# Antibody Fv mutations at the interface with CspD

The binder covers a patch of cold shock-like protein CspD made up of an acidic loop, the neighbouring strands with their aliphatic and aromatic side chains, and a second, glycine-rich loop.

Target sequence: MDIGIVKWFNNVKGFGFITSDVCEGDIFAHFSEIQAEGYRSLKVGQKVQFELVQGERGASASNITPISEKTL

Starting antibody Fv: VH: QVQLVQSGAEVKKPGASVKVSCKASGYISELDVIHWVRQAPGQGLEWMGRILLLNGNAKYAPRLQDRVTMTRDTSTSTVYMELSSLRSEDTAVYYCARVDIIRGTWFNVWGQGTTVTVSS VL: DVVMTQSPLSLPVTLGQPASISCKSSQSLAFFSGYNILNWFQQRPGQSPRRLIYKASNRASGVPDRFSGSGSGTDFTLKISRVEAEDVGVYYCMQTLYGPLTFGQGTRLEIK

Backbone model:
């Protein structure tokens, strides 16, 4: 499991992108991978845990779990 | 604007350890990542590893993982790289470099380098 | 580990003439939507490295437009359209897609 930051997420289209220290690419995030009760969405700047999956269409995030926000 | 300032030059004997510091000045986030890259005299660049400031999680180049340790002190915005069991081939300039994962910008800021000389 | 291979390793160039440096990776650096996660760095004598190009073809902030990058998959090229005296130094390609991160051997650019 890796840590990422939501770069943007479109709640209408149900997808967005995550940035992470795992690689220098924007990582695709689909709402169906969000592990949360109820409404499945992400917010810009939200910290998440995820598993990087390499596929034919590129890298994507699976098992996306929001992390409780923590201040410095 | 962020600057990375590294500790001064070191002279060490084989078998010793060295600990190099890299202090961030300016605004730095817990989500920043500090990478370490070294360069032996007249040689190319070698990636050593990196540390995520959020939780101190580090990943190291496999060639060095038994001898390198990276730590951070978030209260002083400082990262440390320690290399143990020094050999003459560890003589190099050691650089730290920043990754800003919020913006997705990698290696846009580098420290000035720290010369480590390993000699008997 | 992804091996990055540069050619040439030494590149003497006449001022004002173009320069071209090749970088080949042992694995494809292609990423989502066709991006290629390949960087080019410049290291002037006595200085820290400076990023010139990211994602194969994007110039970093403050980098003159005479520098350009191209390529995809495993084959990449850095071009300098007109070499200036300040371009003397060593140029490295670097992949930032797969750990461990790896550099090419470097190409030393000199004015002849």
């Amino acid at each position: 499991m890796d840590i990422g930051i939501v770069k943007w997420f479109n709640n209408v289209k149900g997808f967005g992108f995550i940035t992470s220290d795992v690689c220098e690419g924007d990582i695709f995030a689909h709402f169906s991978e969000i592990q949360a009760e109820g409404y499945r969405s992400l917010k810009v700047g939200q910290k998440v845990q995820f598993e990087l999956v390499q596929g034919e269409r590129g890298a994507s995030a699976s098992n996306i779990t929001p992390i409780s926000e923590k201040t410095l | 604007q962020v600057q990375l300032v590294q500790s001064g030059a070191e002279v060490k004997k084989p078998g010793a350890s060295v600990k190099v510091s890299c202090k961030a000045s300016g605004y730095i986030s817990e989500l920043d990542v500090i990478h370490w890259v070294r360069q032996a005299p007249g040689q190319g660049l070698e990636w050593m590893g990196r540390i995520l400031l959020l939780n101190g999680n580090a990943k190291y180049a496999p060639r060095l993982q038994d001898r390198v340790t990276m730590t951070r002190d978030t209260s002083t915005s400082t990262v440390y790289m320690e290399l143990s069991s020094l050999r003459s081939e560890d003589t190099a300039v050691y650089y730290c470099a920043r990754v800003d994962i919020i913006r997705g910008t990698w290696f846009n800021v580098w420290g000035q380098g720290t010369t480590v000389t390993v000699s008997s | 580990d992804v091996v990055m291979t540069q050619s040439p390793l030494s590149l003497p160039v006449t001022l004002g003439q173009p320069a071209s440096i090749s970088c080949k990776s042992s694995q494809s650096l292609a990423f989502f939507s066709g991006y290629n996660i390949l960087n080019w760095f410049q290291q002037r004598p006595g200085q820290s490295p400076r990023r010139l190009i990211y994602k194969a073809s994007n110039r970093a902030s403050g980098v003159p437009d005479r520098f350009s990058g191209s390529g995809s998959g495993t084959d990449f090229t850095l071009k300098i359209s007109r070499v200036e005296a300040e371009d003397v130094g060593v140029y490295y390609c670097m992949q930032t897609l797969y750990g461990p991160l790896t550099f090419g051997q470097g190409t030393r650019l000199e004015i002849k």

Numbering runs sequentially along each chain and follows no antibody scheme. All structures and binding effects here come from a prediction model, so they are plausible estimates and not measurements.

At the start, target Asp21 in the acidic loop forms a salt bridge with heavy-chain Arg50. Target Glu24 forms another with light-chain Arg51 and hydrogen-bonds to light-chain Asn39 and Thr96. Each candidate is made from the best design so far, called the parent sequence, and compared with it.

## Heavy-chain Leu54 to Tyr

Heavy-chain Leu54, in CDR-H2, rests against target Ile3. When Tyr is introduced here, predicted binding is essentially unchanged. The ring leaves Ile3 and only grazes target Lys47 and Ile67, which suggests that this Ile3 contact is dispensable. The mutation is not kept.

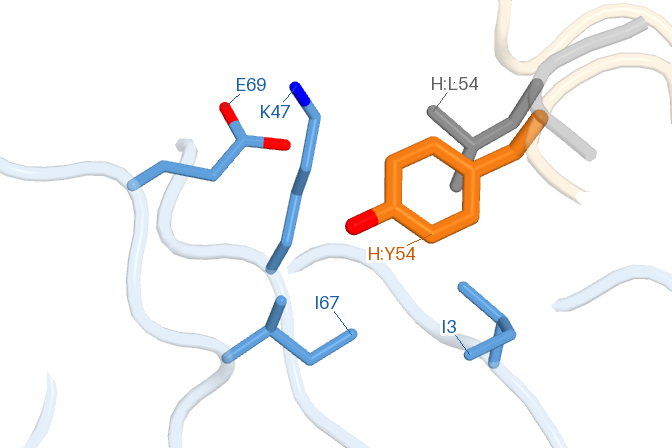
Heavy-chain Leu54 (gray) to Tyr (orange), with target Ile3, Lys47, Ile67 and Glu69 in blue. Throughout, dashed lines are the polar contacts of just the one model drawn; the text follows the consensus of the predictions, so the two can differ.

## Heavy-chain Leu54 to Trp, light-chain Phe31 to Ile and Ser33 to Gln

This candidate puts Trp at heavy-chain Leu54, beside target Ile3, and alters two CDR-L1 residues. Light-chain Phe31, which covers target Cys23, Gly25, Asp26 and Ala59, becomes Ile, while light-chain Ser33, which has no steady partner, becomes Gln. For the three together, the model expects binding to hold.

The Trp still meets target Ile3, the Ile retains only Gly25, and the Gln reaches Phe17. Other light-chain residues add contacts with target Gln54 and Arg57. Gains and losses may cancel, and the parent sequence stays.

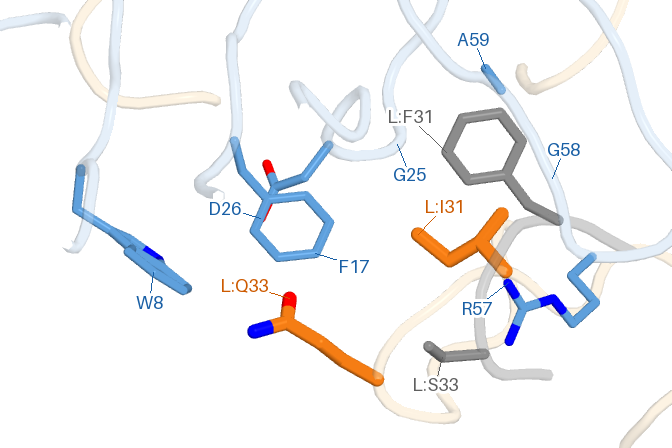
Light-chain Phe31 to Ile and Ser33 to Gln, near target Phe17, Gly25, Asp26 and Ala59.

## Heavy-chain Trp106 to Val

Heavy-chain Trp106, in CDR-H3, lies across target Asp21, Cys23 and Glu24. In the Val variant, the binder's predicted hold on the target is far weaker, and the model cannot place it reliably. A short, branched side chain probably cannot span the loop as the indole does. Trp stays.

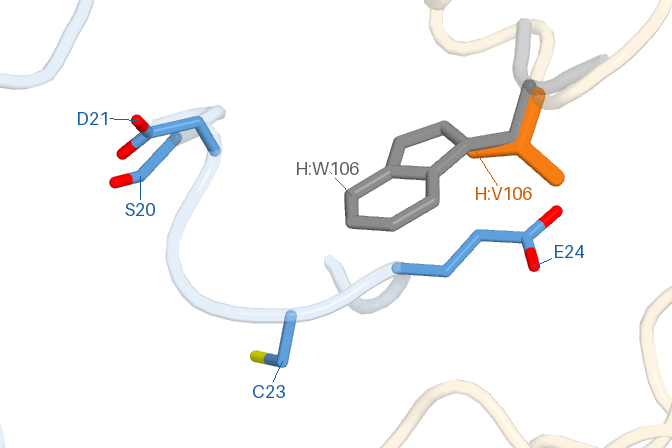
Heavy-chain Trp106 to Val, overlaid on the parent pose with target Ser20, Asp21, Cys23 and Glu24.

## Heavy-chain Ile101 to Gln, light-chain Phe31 to Ile and Asn39 to Tyr

Heavy-chain Ile101, in CDR-H3, touches target Ile5, Ser20 and Asp21 and makes a backbone hydrogen bond to Thr19. Light-chain Phe31 lies on the acidic loop, and light-chain Asn39 bonds to target Glu24. When Gln, Ile and Tyr respectively replace them, predicted binding is greatly weakened.

No dependable pose emerges, and no single mutation can be blamed. Light-chain Ile31 is tolerated in an earlier combination, which tentatively points to the other two. None is kept.

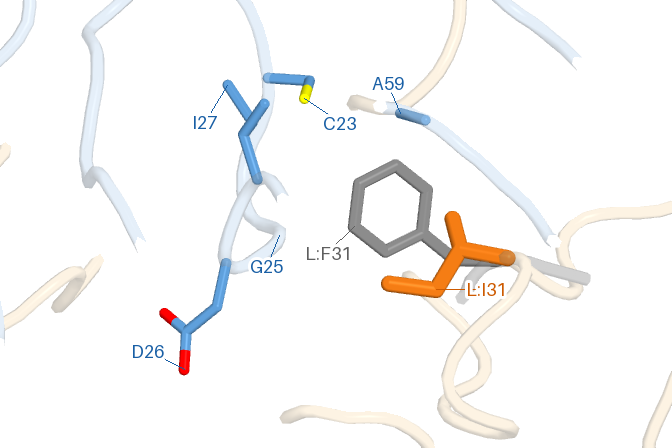
Light-chain Phe31 to Ile, overlaid on the parent pose with target Cys23, Gly25, Asp26 and Ala59.

## Light-chain Asn39 to His

Light-chain Asn39, in CDR-L1, supplies one of the hydrogen bonds to target Glu24. For His at this position, the model expects binding to fall sharply. The pose becomes uncertain, but a likely explanation is that a ring cannot reproduce the small amide's fit against the carboxylate. The same could apply to Tyr in the preceding candidate. Asn stays.

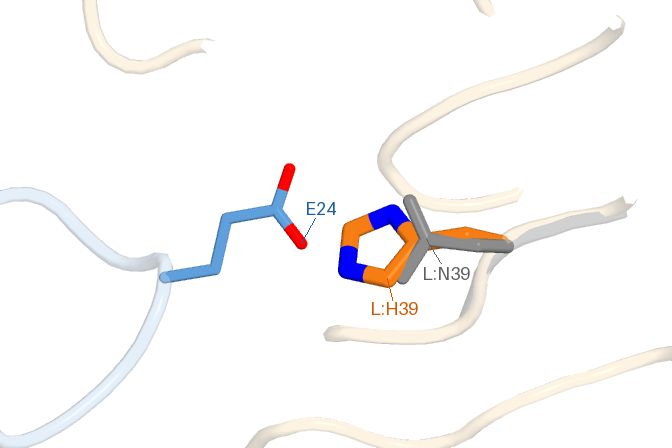
Light-chain Asn39 to His, overlaid on the parent pose with target Glu24.

## Heavy-chain Leu52 to Lys

Heavy-chain Leu52, in CDR-H2, only brushes target Ile3 and Asp21. In the Lys variant, the modelled hold is weaker, with no trustworthy pose. Such light contacts do not explain the loss, though a new positive charge may sit poorly near heavy-chain Arg50. Leu is retained.

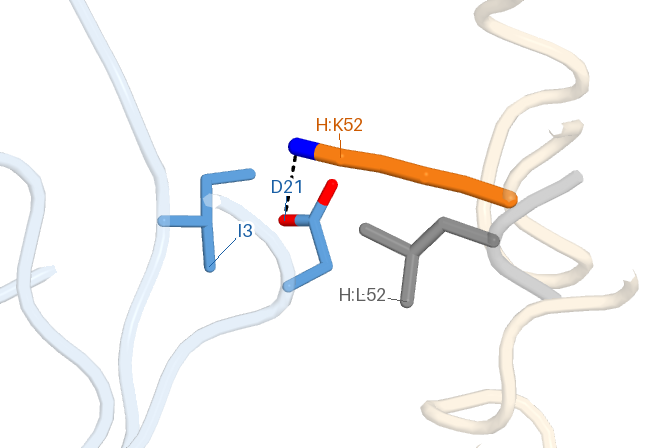
Heavy-chain Leu52 to Lys, with target Ile3 and Asp21.

## Heavy-chain Val99 to Ser

Heavy-chain Val99, in CDR-H3, has no consistent contact with the target. When Ser takes its place, predicted binding is about the same. Ser makes no steady contact either, which probably accounts for the tolerance despite small packing shifts elsewhere. The parent sequence is unchanged.

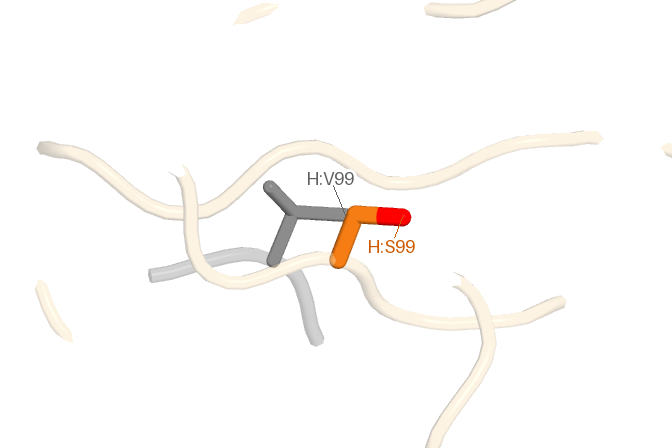
Heavy-chain Val99 to Ser, with no target residue close enough to draw.

## Heavy-chain Leu31 to Gln

Heavy-chain Leu31, in CDR-H1, sits against target Ile5 and Lys47. For the mutation to Gln, the model expects binding to stay level. Gln keeps the Ile5 contact and loses Lys47 as nearby heavy-chain packing rearranges. Its methylene groups may stand in for part of the leucine. It is not carried forward.

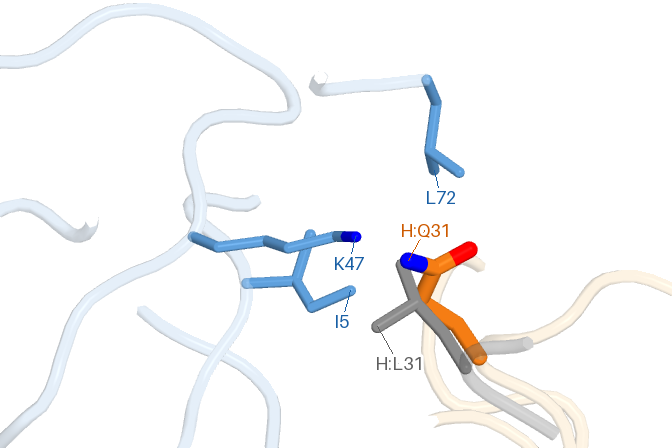
Heavy-chain Leu31 to Gln, with target Ile5, Lys47 and Leu72.

## Heavy-chain Trp106 to Ser

Here Ser replaces the heavy-chain Trp106 ring that covers target Asp21, Cys23 and Glu24. In this variant, the computed hold is much weaker, and no clear binding arrangement appears. A small polar residue fares as poorly as a small nonpolar one, suggesting that the missing ring surface matters. The mutation is dropped.

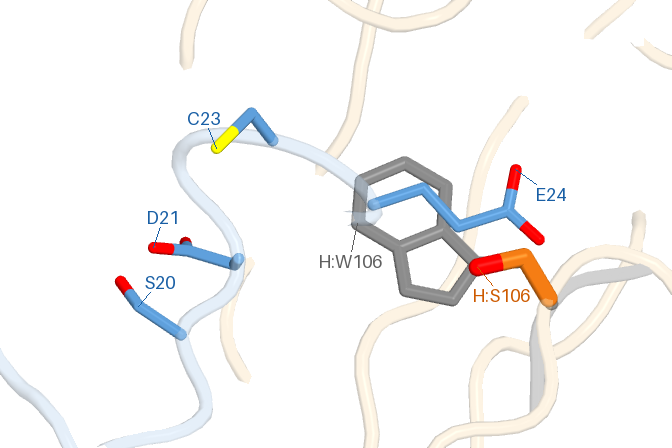
Heavy-chain Trp106 to Ser, overlaid on the parent pose with target Asp21, Cys23 and Glu24.

## Heavy-chain Trp106 to His

His puts a different aromatic ring where heavy-chain Trp106 meets the acidic loop. When it is introduced into the parent sequence, predicted binding is greatly weakened and the pose is again uncertain. Aromaticity alone seems insufficient: Val, Ser and His all lack the broad, largely nonpolar face of Trp, which is kept.

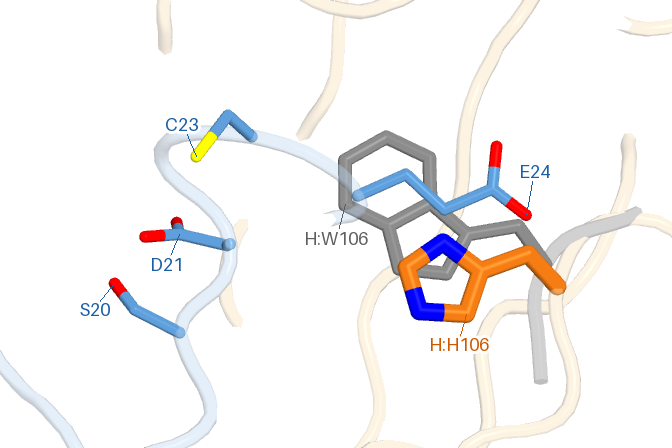
Heavy-chain Trp106 to His, overlaid on the parent pose with target Asp21, Cys23 and Glu24.

## Light-chain Lys55 to Arg

Light-chain Lys55, in CDR-L2, is just within reach of target Glu24 and Asp26. For Arg here, the model expects binding to hold. Arg forms a salt bridge with target Asp26 but also approaches target Lys7, so repulsion may offset the attraction. The parent sequence keeps its Lys.

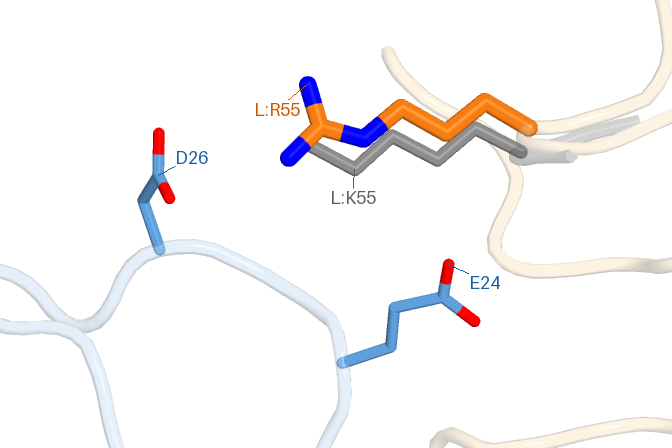
Light-chain Lys55 to Arg, with target Glu24 and Asp26.

## Heavy-chain Glu30 to Asp and Ile101 to Ser, light-chain Phe32 to Val

Heavy-chain Glu30, in CDR-H1, forms a salt bridge with target Lys47, and heavy-chain Ile101 contacts target Ile5 and Thr19 through Asp21. Light-chain Phe32, in CDR-L1, nestles among target Phe17, Phe28, Arg57 and Gly58. In the variant carrying Asp, Ser and Val respectively, the predicted hold is far weaker.

The model finds no reliable pose. All three side chains shrink and may no longer reach their partners, but their effects cannot be separated. None is kept.

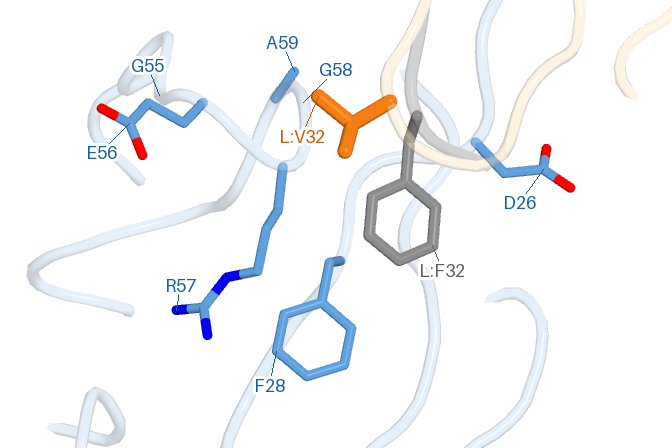
Light-chain Phe32 to Val, overlaid on the parent pose with target Phe28, Arg57 and Gly58.

## Light-chain Leu101 to Phe

Light-chain Leu101, in CDR-L3, makes no lasting target contact. When Phe is introduced, predicted binding improves. The ring just reaches target Asp21, Val22 and Cys23, and light-chain Tyr98 gains contact with target Gln54.

That Tyr98 contact also appears in neutral candidates, so it is unlikely to be the whole explanation. The larger ring may fill space next to the acidic loop. This candidate becomes the parent sequence.

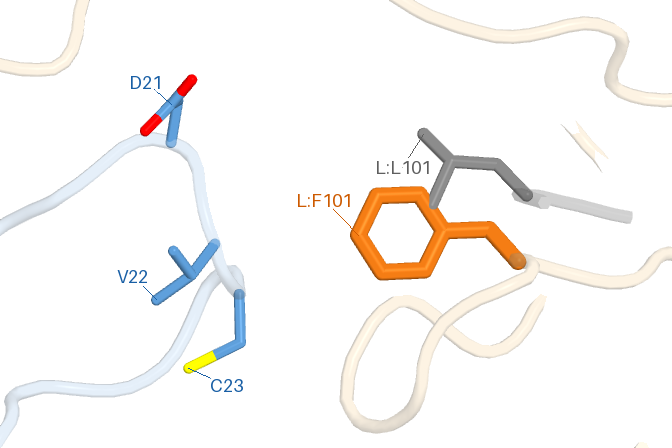
Light-chain Leu101 to Phe, with target Asp21, Val22 and Cys23.

## Light-chain Tyr54 to Asn

Light-chain Tyr54, a framework residue, skims target Glu24. For the mutation to Asn, the model expects little change in binding. Asn has the same marginal contact, suggesting that the ring contributes little to the interface. The mutation is not adopted.

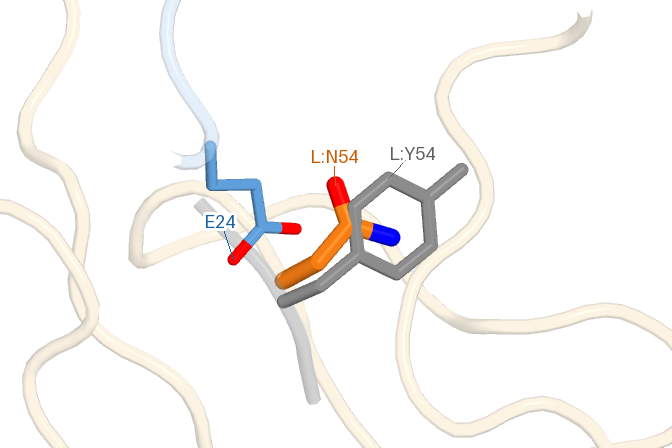
Light-chain Tyr54 to Asn, with target Glu24.

## Light-chain Phe31 to Asp

In the current parent sequence, light-chain Phe31 rests on target Gly25, Asp26 and Ala59. In the Asp variant, the predicted hold is far stronger.

The new Asp stays against target Gly25 and hydrogen-bonds to the backbone of Asp26, while light-chain Ser33 gains its own hydrogen bond to that residue. Elsewhere, light-chain Phe101 settles against target Cys23, and heavy-chain Ile101 loses its bond to target Thr19. The gains apparently outweigh both this loss and the like charge of target Asp26 nearby. Neither a Phe nor an Ile side chain can offer such a hydrogen bond. Asp is carried forward.

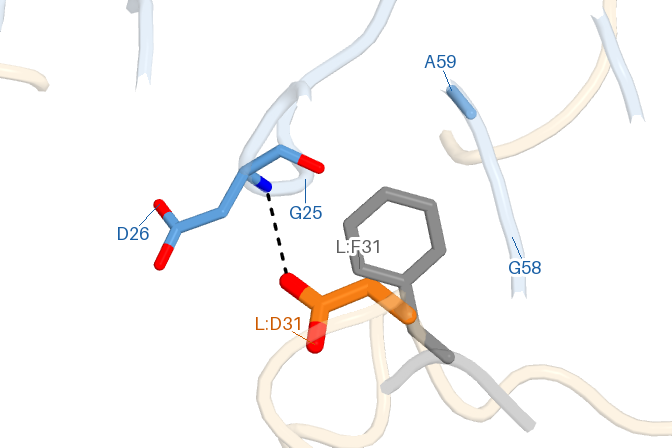
Light-chain Phe31 to Asp, with target Gly25, Asp26, Gly58 and Ala59.

## Light-chain Phe32 to Tyr

Light-chain Phe32 contacts target Phe17, Phe28, Arg57 and Gly58. When Tyr replaces it, predicted binding is essentially unchanged. Tyr meets the same residues, so the shared ring probably does the work and the hydroxyl adds little. Phe stays.

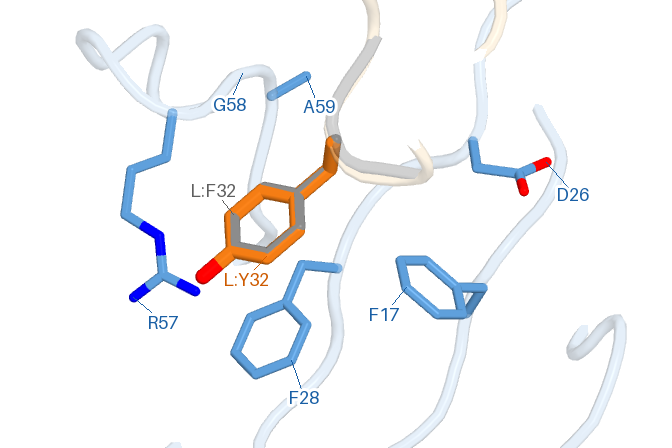
Light-chain Phe32 to Tyr, with target Phe17, Phe28, Arg57 and Gly58.

## Heavy-chain Val33 to Ser and His35 to Asn, light-chain Gly99 to Leu

In CDR-H1, heavy-chain Val33 touches target Asp21. Neither nearby heavy-chain His35 nor light-chain Gly99, in CDR-L3, has a steady target partner. For Ser, Asn and Leu at these respective positions, the model expects binding to rise.

The Ser adds a hydrogen bond to target Asp21, while the Asn remains without a partner. The Leu lies against target Val22 and bonds through its backbone to Gln54. Heavy-chain Asn57, Lys59 and Val99 gain contacts with target Met1, Val22 and Asp21 respectively, though light-chain Phe101 loses target Cys23. The Ser and Leu are plausible contributors, but neither is tested alone. All three mutations enter the parent sequence.

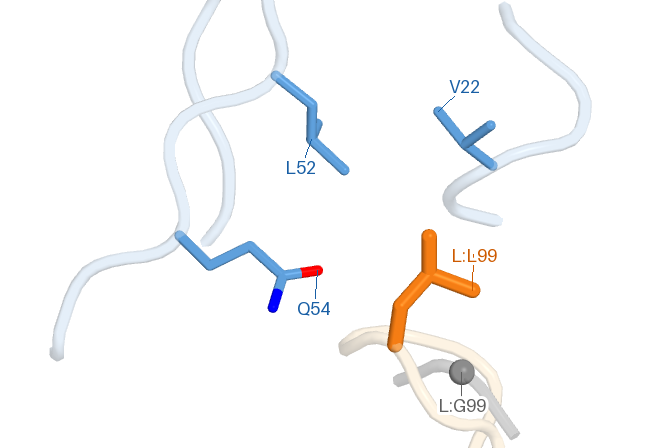
Light-chain Gly99 to Leu, with target Val22, Leu52 and Gln54.

## Light-chain Phe32, Ser33 and Leu99 to Gly

Light-chain Phe32 now touches target Phe17, Phe28 and Arg57 through Ala59. Light-chain Ser33 bonds to target Asp26, and light-chain Leu99 engages target Val22 and Gln54. In the variant with Gly at all three, the predicted hold is weaker.

Only Gly32 still grazes the target, at Arg57 and Gly58. Light-chain Tyr98 also loses hydrogen bonds to the backbone of target Gly55 and Gly58, although some contacts form elsewhere. Lost packing and more flexible loops may both contribute, and the cost cannot be assigned to one position. The mutations are not kept.

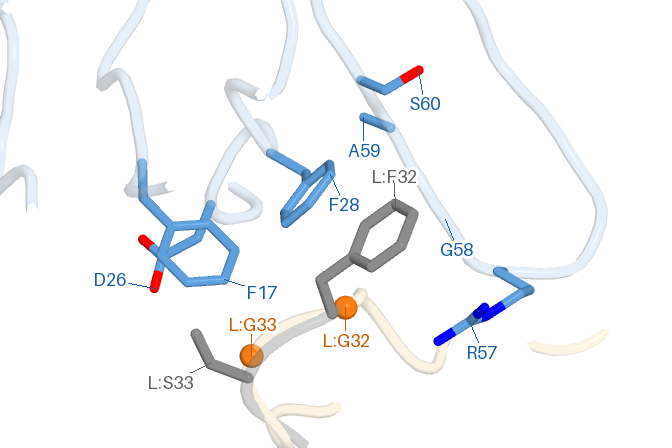
Light-chain Phe32 to Gly and Ser33 to Gly, with target Phe17, Asp26, Phe28, Arg57 and Gly58.

## The resulting design

The best design overall carries heavy-chain Val33 to Ser and His35 to Asn, with light-chain Phe31 to Asp, Gly99 to Leu and Leu101 to Phe. Its predicted binding is far better than that of the starting Fv, and its interface is modelled with confidence.

Final sequence: VH: QVQLVQSGAEVKKPGASVKVSCKASGYISELDSINWVRQAPGQGLEWMGRILLLNGNAKYAPRLQDRVTMTRDTSTSTVYMELSSLRSEDTAVYYCARVDIIRGTWFNVWGQGTTVTVSS VL: DVVMTQSPLSLPVTLGQPASISCKSSQSLADFSGYNILNWFQQRPGQSPRRLIYKASNRASGVPDRFSGSGSGTDFTLKISRVEAEDVGVYYCMQTLYLPFTFGQGTRLEIK

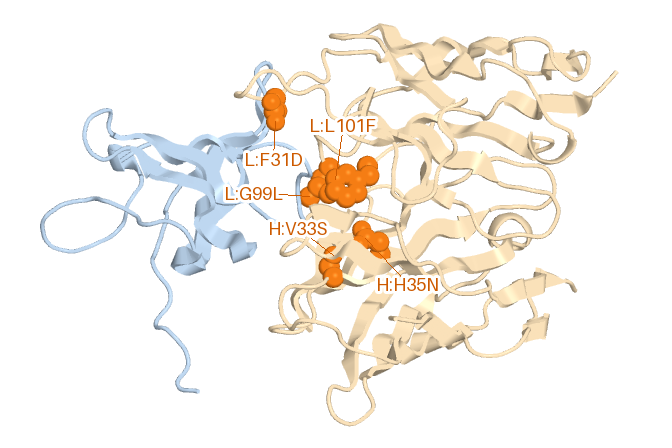
The whole final complex, with the target pale blue, the binder pale orange and side chains that differ from the start as orange spheres.

## What CspD wants from a binder

The predictions favor a broad ring across the acidic loop and well-placed polar groups around it. Heavy-chain Trp106 supplies the ring. Target Asp21 pairs with heavy-chain Arg50 and Ser33, and target Glu24 with light-chain Asn39, Arg51 and Thr96. At target Asp26, they favor hydrogen bonds from light-chain Asp31 and Ser33, so a short acidic side chain can suit an acidic surface when it reaches the backbone.

Around this core, they favor Phe or Tyr at light-chain 32 against target Phe17 and Phe28, and Phe at light-chain 101 near target Val22. Light-chain Leu99 and heavy-chain Ser33 and Asn35 are supported only as a set. Heavy-chain 31, 54 and 99 and light-chain 54 and 55 tolerate the replacements tried, without predicted gain.

The predictions argue against shrinking heavy-chain Trp106, putting a ring at light-chain 39, placing Lys at heavy-chain 52, or trimming several contacting side chains at once. Extra positive charge is not automatically rewarded on this acidic patch, where shape and hydrogen-bond geometry appear to count for more.